A nanobody against a bacterial zinc ribbon protein, round by round

The target is a C4-type zinc ribbon domain-containing protein from Thermodesulfobacteriota. In a zinc ribbon of this type, four cysteines typically hold a zinc ion that steadies a small fold.

Target sequence: METAQQDVLGLLERLQRVADEIDRLSAQRAEAEEARDRARQDLDETKQSLEAFRERAHALDIERRKRELAIKEGKERMQRIKARMGDVKTSREYQAVLAEMSSAKQAVAEEEQALERDLAELEAVRVDLERVEARARELEAVLAEAEQRLAEVQGETEQAMTERKAEEQRLLADLPQDVVDRYRLIRSRRGGLAVVEARDEACTACYMRIPPQMYIEIIRRTRVMQCPNCHRILVPPREPAAEG

The binder is a nanobody, a single antibody domain that reaches its target mainly through three loops, CDR1 to CDR3. Residues in both chains are numbered sequentially along the sequences shown.

Starting nanobody: QVQLVESGGGSVQAGGSLRLSCAASGSTSSIYSMGWFRQAPGKEREGVAALDTKSGKTYYADSVKGRFTVSLDNAKNTVYLQMNSLKPEDTALYYCAASVRYRDDGGGYSAESYWGQGTQVTVSA

The starting site centers on the target's C206–P211 stretch, with D200 and A202 to one side and P228 and N229 to the other. It mixes greasy surface (Y207, M208, P211), a positive charge (R209) and exposed backbone. In the binder, CDR1 residues Y32 and S33 meet R209, and CDR2 residues A50, D52 and Y59 cover R209, M208, Y207 and D200. CDR3 reaches P211, P228 and N229. Every structure here is a model, and every verdict on binding is a prediction drawn from a score of that modeled interface, not a laboratory result.

Round 1 edits CDR1 and CDR3 together: Y32D and S113Y. The pair ranks far worse, and the start remains the running best. Y32 had rested against the target's R209 and P211, while S113 had hydrogen-bonded to N229. The model finds no reliable placement for the variant, so its contacts cannot explain the result; one possible factor is that aspartate lacks the ring that tyrosine offers to P211.

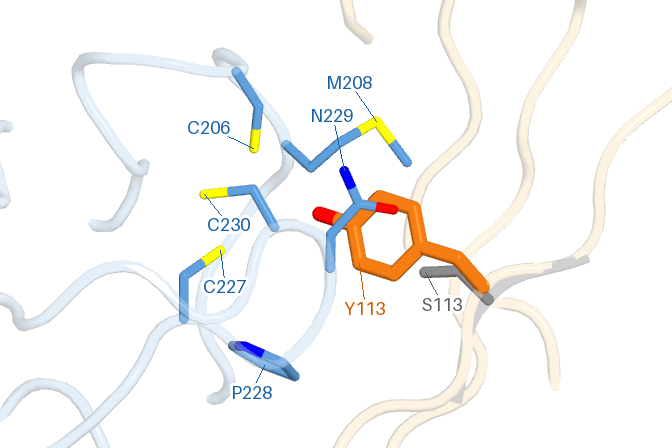
Close-up of S113Y laid onto the earlier design's pose, with the old side chain gray, the new one orange and target residues, including M208, P228 and N229, blue. In every panel, a dashed line is a polar contact in that particular model; a bond that most other predictions lack is treated as absent in the text.

Round 2 tries Y59F in CDR2 with Y109F in CDR3. This variant is expected to be a much weaker binder, so the start stays. F59 still lies against A202 and Y207 but loses the hydrogen bond that Y59 made to the backbone of D200. F109 keeps P211 and adds Q213. The likelier cost is at position 59, since phenylalanine has no hydroxyl to make that bond, though the edits were not tested apart.

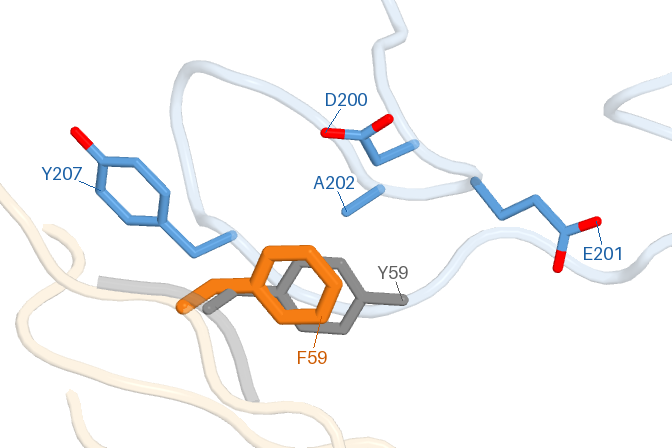
Close-up of Y59F beside target residues D200, E201, A202 and Y207.

Round 3 combines S33G in CDR1 with K57R in CDR2. It comes out far behind in the prediction and is dropped. S33 had touched R209 and hydrogen-bonded to its backbone; K57 had only a slight contact with D200. The variant's pose is not dependable, but glycine has no side chain with which to make the serine's bond, which probably contributes.

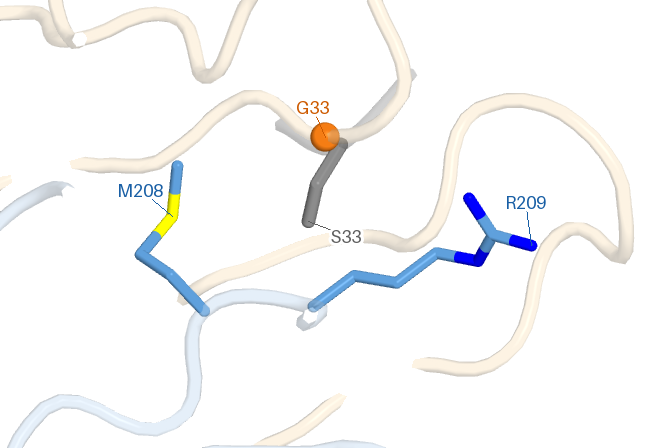
Close-up of S33G beside target residues M208 and R209.

Round 4 returns to the positions of round 1 with Y32F and S113M. The pair ranks better and becomes the running best, so F32 and M113 are carried forward. F32 makes only a light contact with R209, less than Y32 had. M113 gives up the serine's hydrogen bond to N229 but now lies against both M208 and N229. Elsewhere, S99 gains a hydrogen bond to N229, and the backbone of G107 gains one to R223. The gain may come from methionine's larger greasy surface meeting M208, but the edits arrived together.

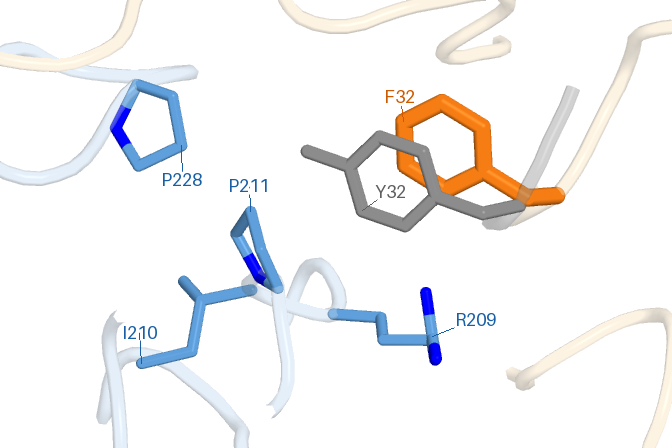
Close-up of Y32F beside target residues R209, I210, P211 and P228.

Round 5 places valine at two sites, G35V in CDR1 and M113V in CDR3. The change is expected to reduce affinity sharply, and the running best stands. G35 had grazed M208, and M113 had covered M208 and N229. No dependable pose emerges. Valine is bulkier than glycine at 35 and shorter than methionine at 113, so either crowding or lost reach could be to blame.

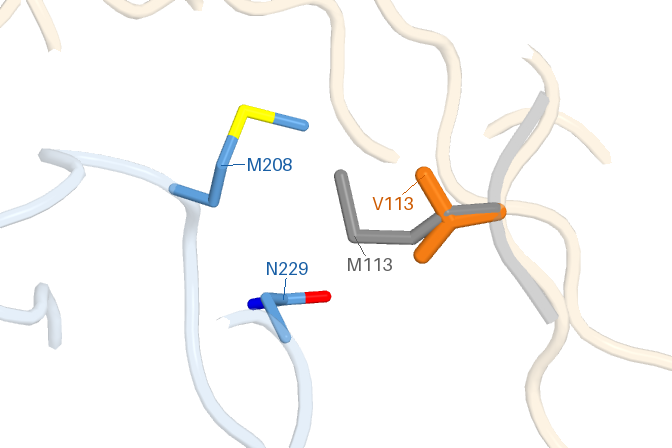
Close-up of M113V laid onto the earlier design's pose, beside target residues M208 and N229.

Round 6 edits two neighbors in CDR3, G108I and Y109E. Together they rank better, and I108 and E109 join the running best. I108 contacts R223 as lightly as G108 did. Y109, which in the running best had leaned on M214 and M225, gives way to E109, which sits against P211 and Q213 and hydrogen-bonds to the backbone of Q213. F32 also gains I210, and R103 gains a hydrogen bond to Q213, while Y102 loses P211 and G107 loses its bond to R223. The new polar contacts around Q213 plausibly outweigh those losses, though the share owed to I108 is unknown.

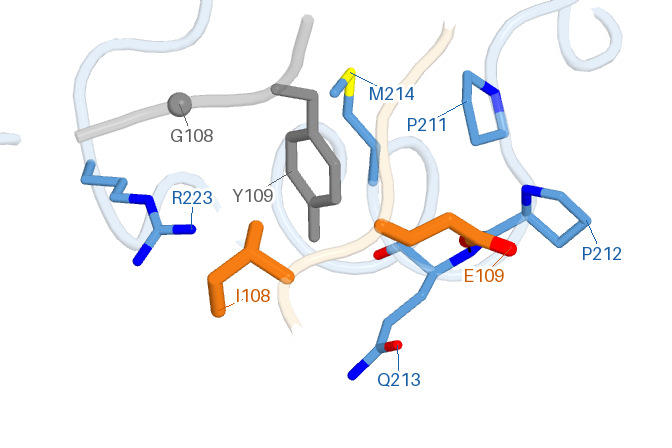
Close-up of G108I and Y109E, with the old binder laid onto the new pose, beside target residues P211, P212, Q213, M214 and R223.

Round 7 pairs S33G in CDR1 with S99Y in CDR3. The variant ranks far worse and is not kept. The two serines had supplied hydrogen bonds, S33 to the backbone of R209 and S99 to N229. The new placement is too uncertain to read, but glycine cannot replace the first bond, and tyrosine is much larger than the serine at 99.

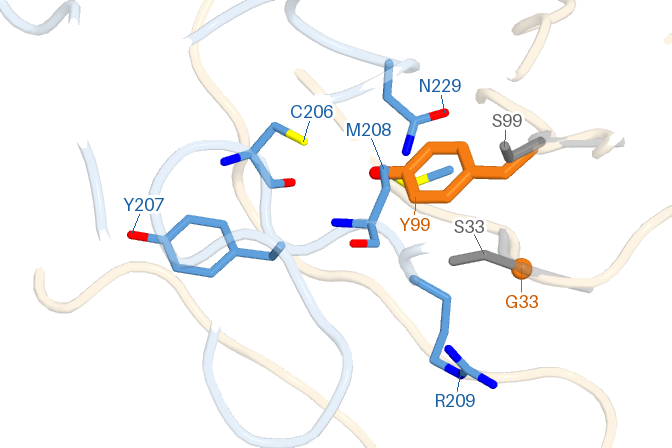
Close-up of S33G and S99Y laid onto the earlier design's pose, beside target residues including Y207, M208, R209 and N229.

Round 8 makes F32V in CDR1 and E109F in CDR3. It is expected to be a much weaker binder, leaving the running best unchanged. F32 had covered R209, I210 and P211; V32 instead meets L193. E109's contacts with P211 and Q213 vanish, and F109 only brushes R17, D20, E197 and R238. The whole pose has shifted, so the result probably reflects loss of the original site more than any one contact.

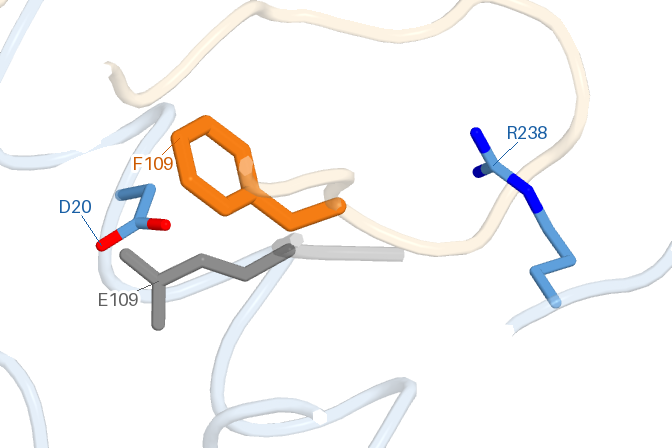
Close-up of E109F, with the old binder laid onto the new pose, beside target residues D20 and R238.

Round 9 stays in CDR3 with A111F and M113S. The pair comes out far behind, and neither edit is carried on. F111 actually gains surface, touching P211 and M214 as well as the P228 that A111 already met. S113 regains a hydrogen bond to N229 but loses M208. Around them, F32 trades I210 for P228, E44 gains G191, Y59 loses Y207 and S99 loses its bond to N229. Added contact at 111 evidently does not make up for the rest; the loss of greasy contact with M208 is one likely reason.

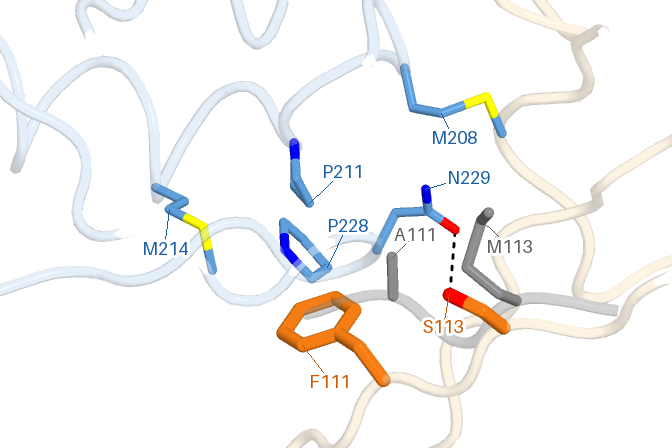
Close-up of A111F and M113S beside target residues M208, P211, M214, P228 and N229.

Round 10 trims one CDR3 residue and enlarges another: A97G and S99I. The prediction puts it far behind the running best, which is retained. A97 had made slight contact with M208, and S99 had hydrogen-bonded to N229. The variant cannot be placed with confidence, but isoleucine's side chain cannot hydrogen-bond, so the link to N229 is a probable loss.

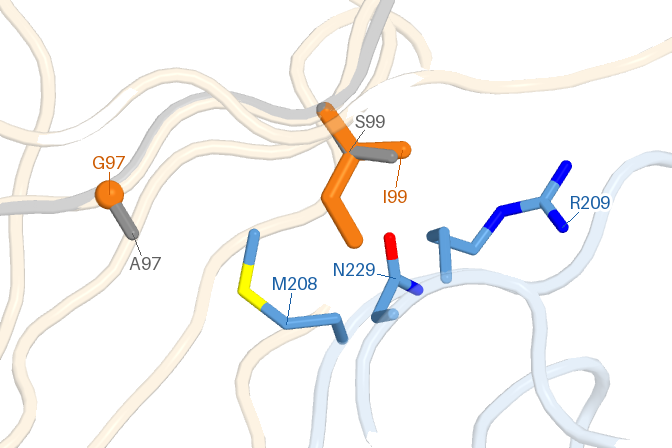
Close-up of A97G and S99I laid onto the earlier design's pose, beside target residues M208, R209 and N229.

Round 11 joins G35F in CDR1 to I108V in CDR3. This pair, too, ranks far worse and is set aside. G35 and I108 had made only light contacts, with M208 and R223 respectively. The pose is unreliable; since I108V is a small change, the bulky ring at 35 is the likelier problem.

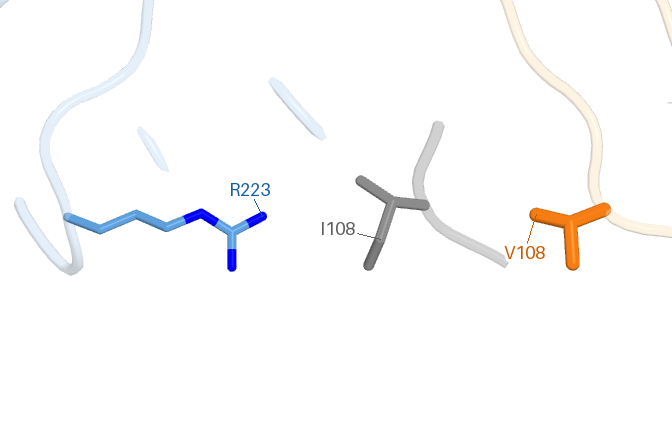
Close-up of I108V laid onto the earlier design's pose, beside target residue R223.

Round 12 brings S33E in CDR1 and A50S in CDR2. Affinity is expected to fall steeply, and the running best holds. S33 had bonded to the backbone of R209, and A50 had rested against Y207 and M208. No pose can be trusted here. Glutamate's charge might seem to suit R209, so charge alone does not explain the result; its extra size, or serine's polarity against a greasy patch, may matter.

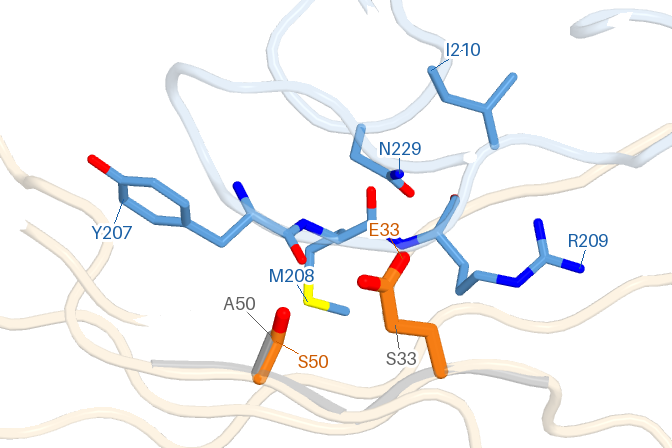
Close-up of S33E and A50S laid onto the earlier design's pose, beside target residues including Y207, M208, R209 and I210.

Round 13 tests G35I in CDR1 with E109V in CDR3. The variant ranks far worse, so G35 and E109 remain. G35 had lightly met M208, while E109 had touched P211 and Q213 and bonded to the latter's backbone. The model offers no firm placement, but valine cannot make that side-chain hydrogen bond, and isoleucine adds bulk at 35.

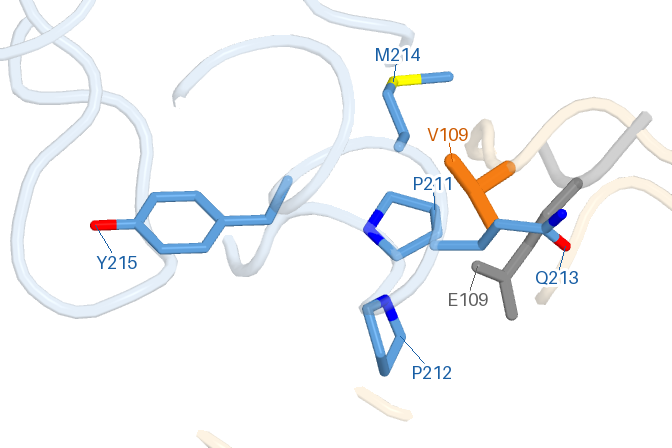
Close-up of E109V laid onto the earlier design's pose, beside target residues including P211, P212, Q213 and M214.

Round 14 makes two conservative-looking edits, M34L in CDR1 and A50V in CDR2. It is expected to be a much weaker binder and is not adopted. M34 had grazed M208, but L34 has no lasting contact. V50 touches R209 instead of the Y207 and M208 that A50 had met. E44 gains salt bridges to R190 and R232, and G47 gains a backbone-to-backbone hydrogen bond with C206. Against that, S33 loses its bond to R209, F37 loses C206 and Y59 loses Y207. The extra bulk at 50 may disturb this close-fitting region.

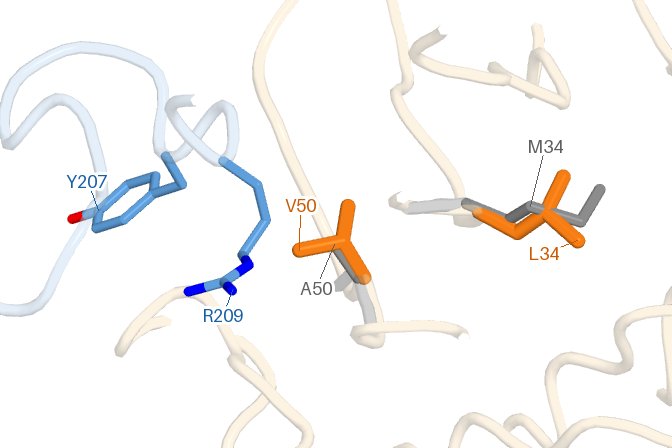
Close-up of M34L and A50V, with the old binder laid onto the new pose, beside target residues Y207 and R209.

The overall best is therefore the round 6 design, which carries Y32F, G108I, Y109E and S113M. It ranks far better than the start, though its modeled interface earns only moderate confidence.

Final nanobody: QVQLVESGGGSVQAGGSLRLSCAASGSTSSIFSMGWFRQAPGKEREGVAALDTKSGKTYYADSVKGRFTVSLDNAKNTVYLQMNSLKPEDTALYYCAASVRYRDDGGIESAEMYWGQGTQVTVSA

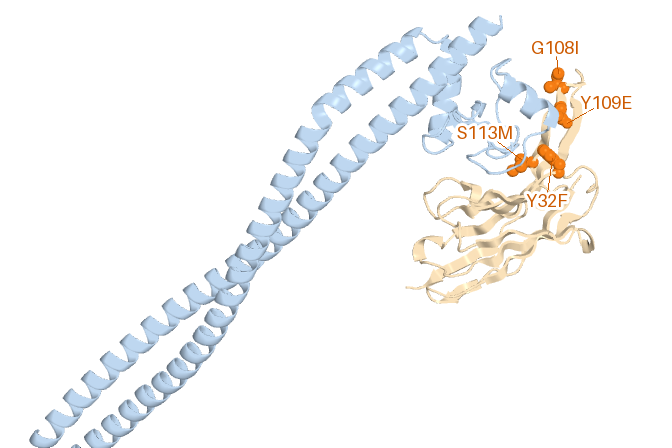
The whole final complex, with the target pale blue, the binder pale orange and the side chains that differ from the start shown as orange spheres.

What does this target want from a binder? The predictions favor an aromatic residue at 32, near R209, I210 and P211, with phenylalanine in the best design and both aspartate and valine in losing pairs. They favor small serines at 33 and 99, bonding to the backbone of R209 and to N229, and tyrosine at 59, whose hydroxyl reaches the backbone of D200. Alanine at 50 suits the close contact with Y207 and M208. D52 adds a salt bridge to R209, although it also sits near the like-charged E201. In CDR3, glutamate at 109 suits the backbone of Q213, and a long, greasy methionine at 113 suits M208 beside N229.

The clearest thing to avoid is a side chain at 35: valine, phenylalanine and isoleucine all appear in variants that rank far worse. Enlarging 50 or 99, or removing the side chain at 33, also looks risky. Because every round changed two residues, these remain leanings, not isolated effects.